Biochemist: A histidine on one of the target's helices has a leucine, a tyrosine and an isoleucine from the binder gathered around it. That is our site, on a PARP catalytic domain-containing protein from Mortierellaceae.

The target sequence is: MPLKYLHLELLTKASPEYAEHCDKFESFQLIDLFKIHYSNTETRQSGGQGAWSEPIYFHGTWSCGCIGTSRAQDGTSASVLIPTNDWCKTEHCATRGILREGHRLEHVVCDIQGHFFSNYIHVAIEYAWNKHAFMGLGCEPSQQLYPLFLCKARNVQHRPSNPSYEYVNSDEDIIPCYLAIVRHWV

The starting minibinder, 66 residues long, is: MSKITKFLVKIKDILHEILTKIYDNIKKKKRNKKIVSFLIKILLKVKFLILKLDPDFDKRHGSGFN

In silico complex, binder last:
């Protein structure tokens, strides 16, 4: 059963939950950290088998620009603008798809049918950058904004390669918990 | 794959090995975050060159996201 999106909650830097997770992104400039709210998260968590991890797995992807930045009116740093409805101009935006319904195997194109992720942020960043470049949305790495999902998972398997990956074989075994927008340090 | 592309792929693999070893050492990761950021930028620039020379590189290696 797909996850059912409710909304994104912007975590402020004063929030304990921000403090809990911000160090996971310390190699990058964290622009914004959102908590993702689904109406059926508890149903997925209580269903099936296996123990859930903490939210430690990075999943890098691309965005059509629907989750962009805008300057605050007071002239402070840019912030991520998330439309409340019709927030994506394309049905194929990977960030929108994961936000709306969670990870779906029907969209996976790989020799192993699974959802791949890494506990190493640089692996996820390389993948996110590559996806933007492939979609014609990439720019120089120092100027790129990256959407990163921070996920929890169960029944995690390991694919030994260079780089190595973790994966799950079922949509039911992964939950995107946070969406981070990051960029390289200047 | 051309000889230049094979060379760039070897550099990419070495950079991944270095970064993974740094991330596995919590003290080095925290002390060296600017260096880690710089190495990641180099990794992505190398990957950019690989994809310019071989635009189908990632398709052949089967990495799929929606």
């Amino acid at each position: 059963m797909p996850l059912k999106y409710l909304h994104l909650e912007l975590l402020t830097k004063a929030s304990p939950e921000y403090a809990e997770h911000c160090d996971k992104f310390e190699s990058f400039q964290l622009i914004d950290l959102f908590k993702i709210h689904y109406s059926n998260t508890e149903t997925r968590q209580s269903g099936g088998q296996g123990a859930w991890s903490e939210p430690i797995y990075f999943h890098g992807t691309w965005s059509c620009g629907c989750i962009g930045t805008s300057r605050a009116q007071d002239g402070t740093s840019a912030s991520v603008l998330i439309p409340t409805n019709d927030w994506c101009k394309t049905e194929h935006c990977a960030t929108r798809g994961i936000l709306r319904e969670g990870h779906r195997l029907e969209h996976v194109v790989c020799d192993i049918q699974g959802h791949f992720f890494s506990n190493y942020i640089h692996v996820a960043i390389e993948y996110a950058w590559n996806k933007h470049a492939f979609m014609g949305l990439g720019c120089e790495p120092s100027q790129q904004l990256y959407p990163l999902f921070l996920c929890k998972a169960r029944n995690v398997q390991h694919r030994p390669s260079n780089p190595s990956y973790e994966y799950v074989n079922s949509d039911e075994d992964i939950i995107p918990c946070y969406l981070a927008i990051v960029r390289h340090w200047v | 794959m051309s000889k230049i592309t094979k060379f760039l792929v070897k550099i990419k693999d070495i950079l991944h090995e270095i970064l993974t070893k740094i991330y596995d050492n919590i003290k080095k990761k925290k002390r060296n975050k600017k260096i880690v950021s710089f190495l990641i930028k180099i990794l992505l620039k190398v990957k950019f060159l690989i994809l310019k020379l071989d635009p189908d590189f990632d398709k052949r290696h089967g990495s799929g996201f929606n």

Structural biologist: That histidine is the target's His122. All the structures here are computed, and every effect on binding is a prediction drawn from them.

Biochemist: Is complex formation predicted to be favoured by histidine in place of the binder's Phe57, glutamate in place of Asp58 and glutamine in place of Asn66?

Structural biologist: Strongly disfavoured. Asp58 hydrogen-bonds to target Asn130, Asn66 rests on target His107, and Phe57 has no steady partner. The edited design has no reliable placement, so the cause is unclear.

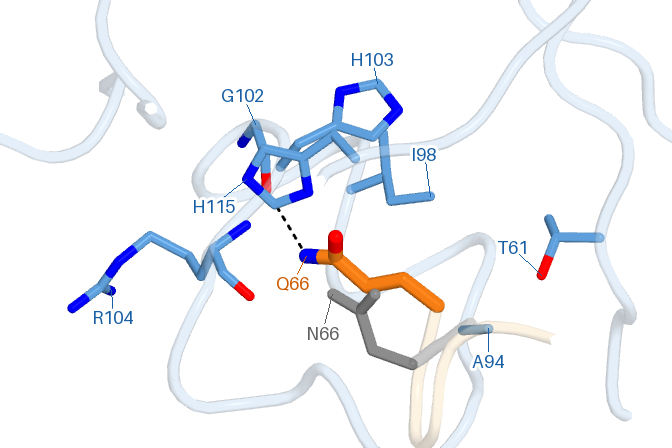
Glutamine in place of Asn66 near target Thr61 and Arg104, with the old side chain gray, the new one orange and target residues blue. Each close-up shows one of several predicted models, with close polar atoms joined by dashes; the description keeps to bonds found in a majority of the models.

Biochemist: How does predicted binding respond to tyrosine in place of His61, lysine in place of Ser63 and glutamine in place of Asn66?

Structural biologist: It improves greatly, making this the best design so far. The binder shifts, and position 63 trades target Tyr127 for Phe116 and Tyr165, whose rings may suit lysine's long chain. Lys12 gains a salt bridge to target Glu126, and Thr20 a hydrogen bond to His122. Gln66 only brushes the target and position 61 still lacks a partner. All three edits carry forward and share the credit.

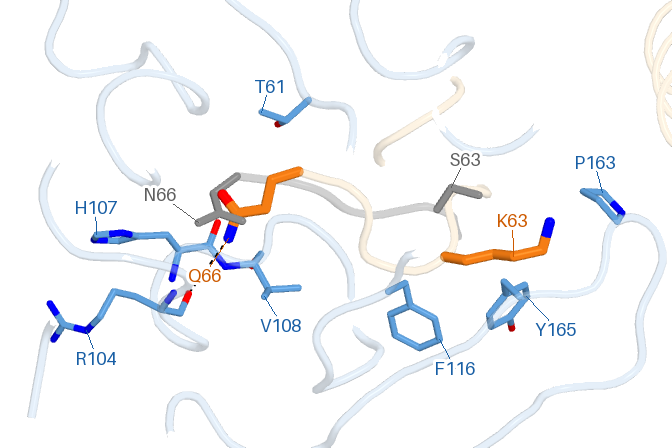
Glutamine in place of Asn66 and lysine in place of Ser63, with target His107, Phe116 and Tyr165.

Biochemist: Predicted gain or loss from aspartate in place of His16, glutamate in place of Asp58 and serine in place of Lys63?

Structural biologist: A large loss, with no dependable pose. His16 hydrogen-bonds to target Glu126, and Asp58 already lies near that acid, so another carboxylate might be repelled. Serine also lacks Lys63's reach.

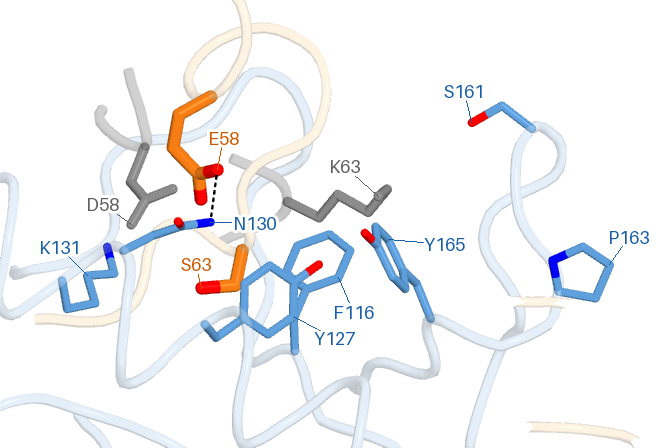
Serine in place of Lys63 and glutamate in place of Asp58, with target Phe116, Tyr127 and Tyr165.

Biochemist: Do phenylalanine in place of Tyr23, serine in place of Leu44 and proline in place of Phe65 help or harm modelled binding?

Structural biologist: They harm it badly, leaving the pose uncertain. They remove a hydroxyl that can bond to target Ser27, a leucine against target Ile125 and Tyr146, and a ring against target Tyr127. Any could matter.

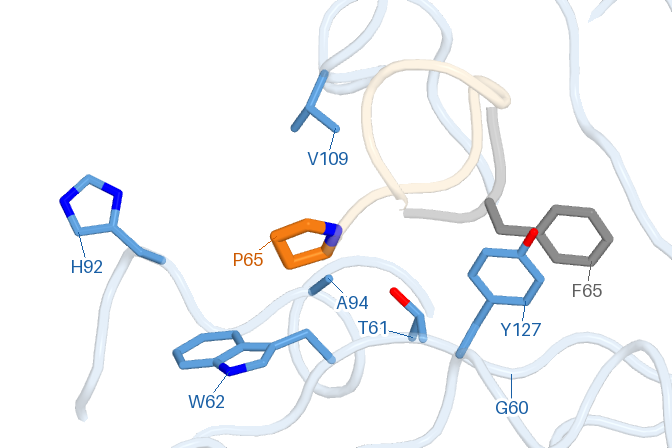
Proline in place of Phe65, laid onto the earlier pose, near target Trp62 and Tyr127.

Biochemist: Is isoleucine in place of Asp24 a gain or a loss, as modelled?

Structural biologist: Seemingly a large loss. Aspartate hydrogen-bonds to target Tyr120 and lies against it, whereas isoleucine hardly reaches it. Thr20's bond to His122 goes too. This lone edit suggests Tyr120 needs a polar partner.

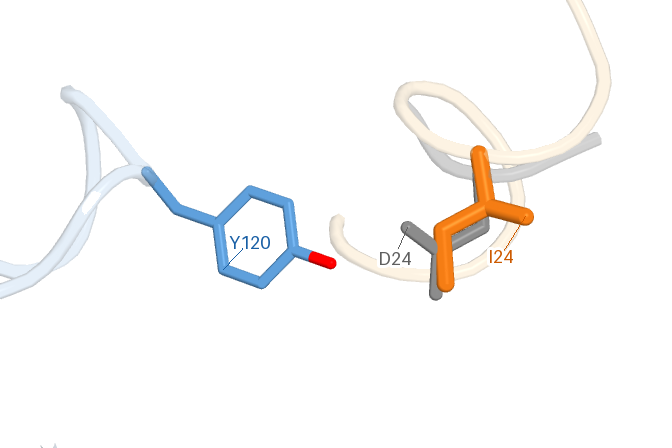
Isoleucine in place of Asp24, beside target Tyr120.

Biochemist: Is serine in place of His16 predicted to out-bind the best design so far?

Structural biologist: Yes, and we keep it. Histidine touches target His122, Val123, Pro163 and Glu126; serine makes just a backbone hydrogen bond to His122. Binder Asp58 also no longer sits close to Glu126. A smaller residue may let the binder settle more comfortably.

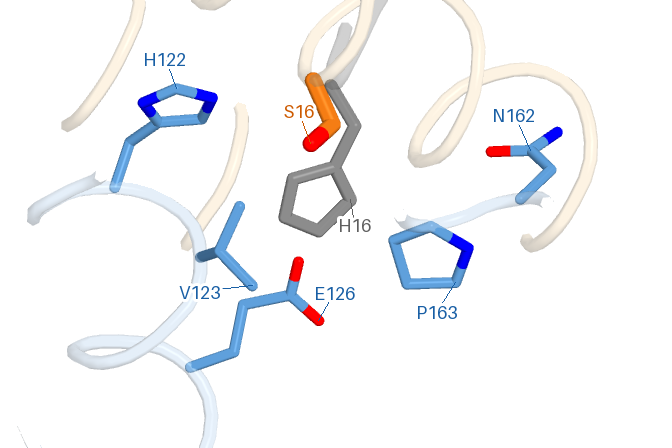
Serine in place of His16, near target His122, Val123 and Glu126.

Biochemist: Do the models favour complex formation with isoleucine in place of Asp24 and glutamate in place of Lys63?

Structural biologist: They strongly disfavour it, and give no trustworthy pose. Lys63 lies near target Arg159, so an acid looks attractive, but losing Asp24's bond to Tyr120 could mask any benefit.

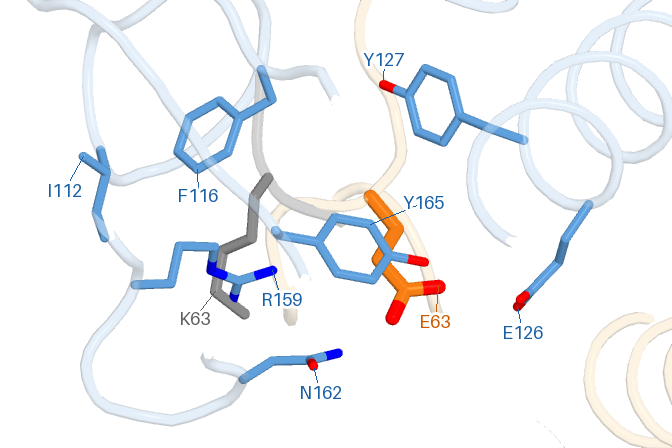
Glutamate in place of Lys63, near target Phe116, Arg159 and Tyr165.

Biochemist: What happens to computed binding with arginine in place of Lys41 and serine in place of Lys63?

Structural biologist: It falls sharply, and no clear pose emerges. Lys41 rests on target His184 and bonds to the Trp185 backbone. Arginine could do likewise, so I suspect the shortened side chain at 63, though neither edit is isolated.

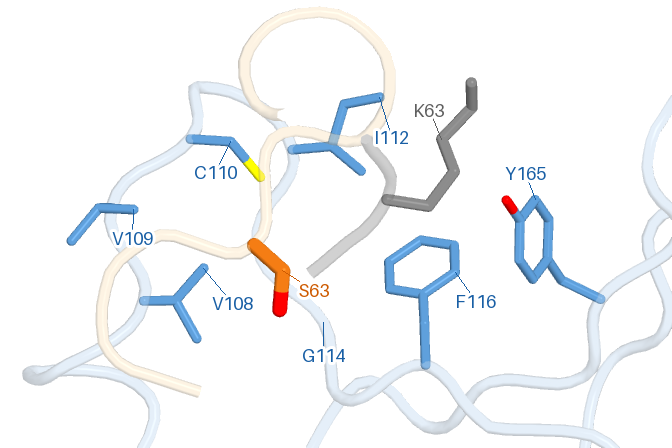
Serine in place of Lys63, laid onto the earlier pose, near target Phe116 and Tyr165.

Biochemist: Gain or loss, in prediction, from phenylalanine in place of Leu19 and arginine in place of Lys33?

Structural biologist: A large loss, without a credible pose. Lys33 only grazes target Glu26, while Leu19 sits against His122, where a ring may be too bulky.

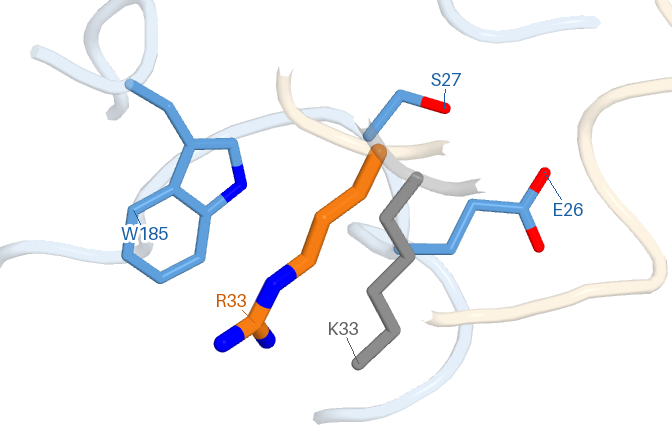
Arginine in place of Lys33, near target Glu26 and Ser27.

Biochemist: Are asparagine in place of Thr20, glycine in place of Lys29 and arginine in place of Lys41 expected to help or harm?

Structural biologist: Harm. Yet positions 20 and 41 keep their partners, and 29 has none either way. Binder Lys28 loses target Asp23 and Glu26, but the contacts offer no firm explanation.

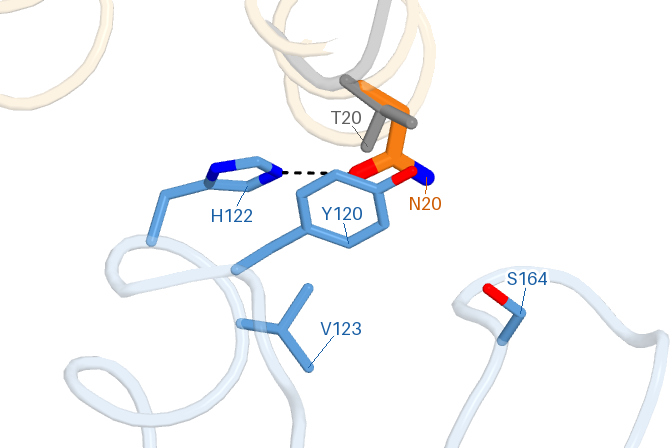
Asparagine in place of Thr20, beside target Tyr120 and His122.

Biochemist: How would you call threonine in place of Ile40 for predicted binding?

Structural biologist: Seemingly a wash, so isoleucine stays. Threonine, also branched, keeps target Phe28 and exchanges His122 for His184. Lys28 loses its partners here too, so those look dispensable.

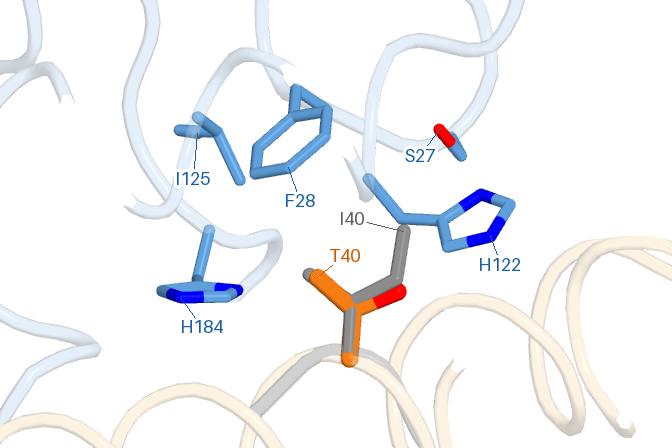
Threonine in place of Ile40, near target Phe28, His122 and His184.

Biochemist: With arginine in place of Lys41, proline in place of Lys63 and asparagine in place of Gln66, can the modelled design out-bind the best so far?

Structural biologist: No, it falls far short. The binder sits differently: position 41 leaves target His184 and Trp185 for Pro141, and 63 leaves Phe116 and Tyr165 for Trp62 and Met135. Asn66's new hydrogen bonds to target Val109 and Tyr127 apparently cannot compensate.

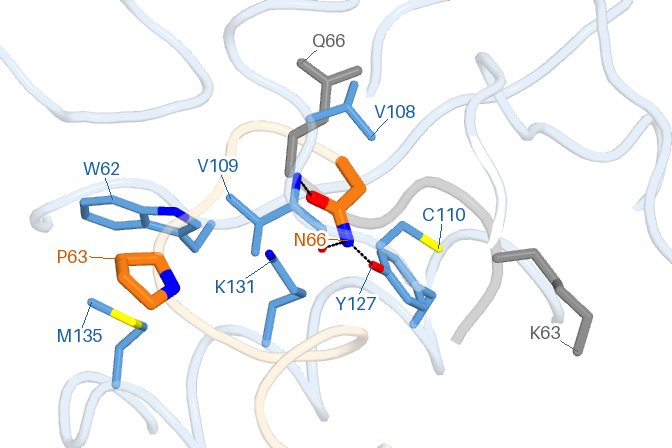
Asparagine in place of Gln66 and proline in place of Lys63, with target Trp62, Val109, Tyr127 and Met135.

Biochemist: Is the predicted complex favoured by lysine in place of Arg31, valine in place of Ile40 and leucine in place of Lys59?

Structural biologist: Disfavoured. Position 31 loses a faint contact with target Glu26, and 59 still skims target Val109. Valine has the same partners as the tolerated threonine, so the contacts leave this unexplained.

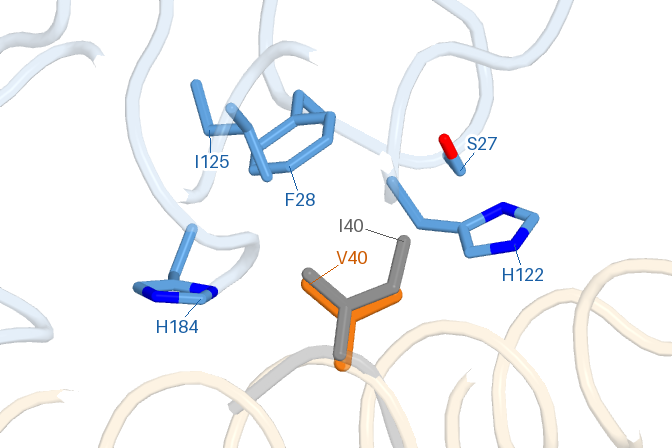
Valine in place of Ile40, near target Phe28, His122 and His184.

Biochemist: How is computed binding affected by glutamine in place of Lys33?

Structural biologist: It is essentially unaffected, and lysine stays. Glutamine rests against target Glu26, which lysine only grazes, so the positive charge seems unnecessary.

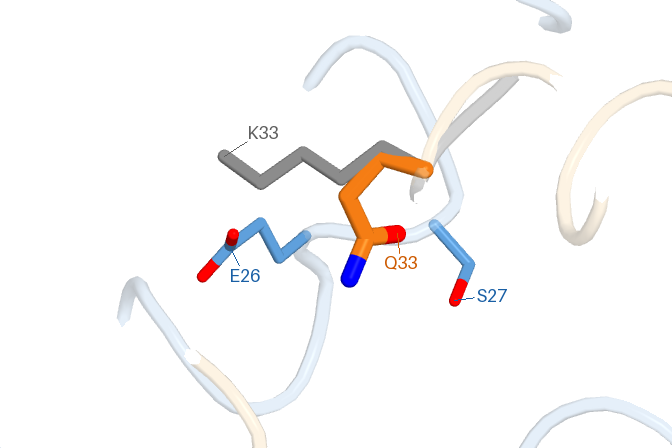
Glutamine in place of Lys33, beside target Glu26 and Ser27.

Biochemist: Expected gain or loss from serine in place of Leu19 and asparagine in place of Lys28?

Structural biologist: A large loss, with no convincing pose. Asparagine cannot make Lys28's salt bridge to target Asp23, but that seemed dispensable earlier. Removing leucine's hydrophobic cover from His122 is the likelier cause.

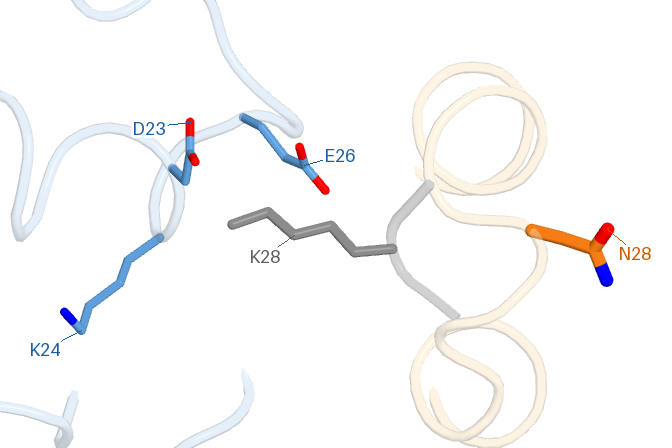
Asparagine in place of Lys28, laid onto the earlier pose, near target Asp23 and Glu26.

Biochemist: Do isoleucine in place of Leu19 and glycine in place of Lys29 help or harm predicted binding?

Structural biologist: They help, and both carry forward. Isoleucine keeps the contact with His122, while glycine, newly brushing target Glu26, may ease the binder's loop. Binder Pro55 gains target Phe134, and Phe65 a backbone bond to target Val109. I cannot divide the credit.

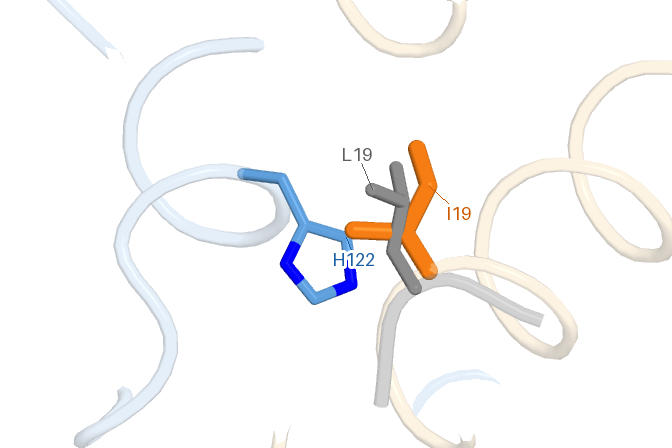
Isoleucine in place of Leu19, beside target His122.

Biochemist: What do the predictions make of tyrosine in place of Lys41, leucine in place of Phe48 and methionine in place of Asp58?

Structural biologist: Seemingly a large loss. The binder shifts, and although Leu48 keeps target Trp129, Tyr41 gives up the bond to target Trp185 and Met58 the bond to Trp129. Those polar links may help hold the pose.

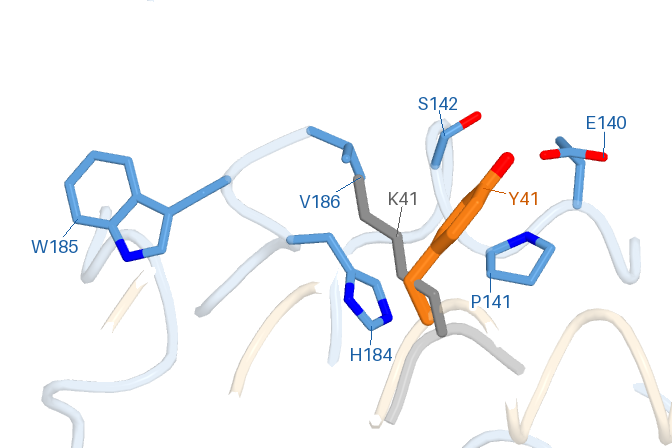
Tyrosine in place of Lys41, near target Pro141, Ser142, His184 and Trp185.

Biochemist: Which design is best overall?

Structural biologist: The one carrying Ser16, Ile19, Gly29, Tyr61, Lys63 and Gln66. It is predicted to bind far better than the start, with a confidently modelled interface.

Its sequence is: MSKITKFLVKIKDILSEIITKIYDNIKKGKRNKKIVSFLIKILLKVKFLILKLDPDFDKRYGKGFQ

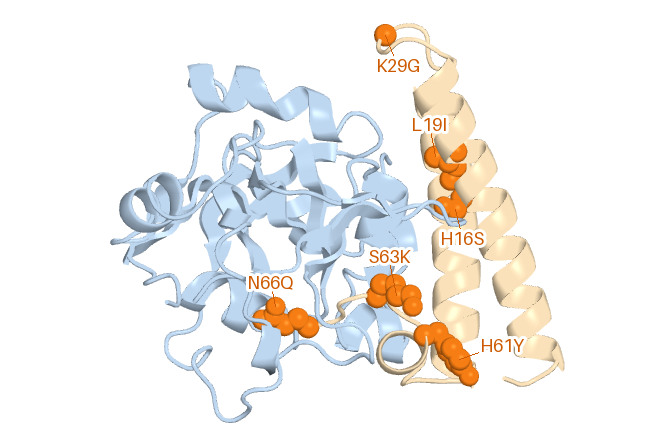
The final complex, target pale blue and binder pale orange, with side chains that differ from the start as orange spheres.

Biochemist: So what does this target want from a binder?

Structural biologist: The predictions favour surrounding target His122 with a small residue at binder position 16, a medium aliphatic one at 19, Thr20 and Tyr23, with Asp24 hydrogen-bonding to target Tyr120. In the best model, binder Leu44 covers target Ile125, Phe48 meets Trp129, and Lys12 and Lys47 pair with Glu126. Binder Lys41 and Asp58 add hydrogen bonds, and Lys63 lies along target Phe116 and Tyr165. Positions 33 and 40 allow some variation.

The clearest thing to avoid is a hydrophobic replacement for Asp24. The predictions also discourage serine or a ring at 19 and replacing Lys41, Asp58 or Lys63, though that evidence comes only from combined edits.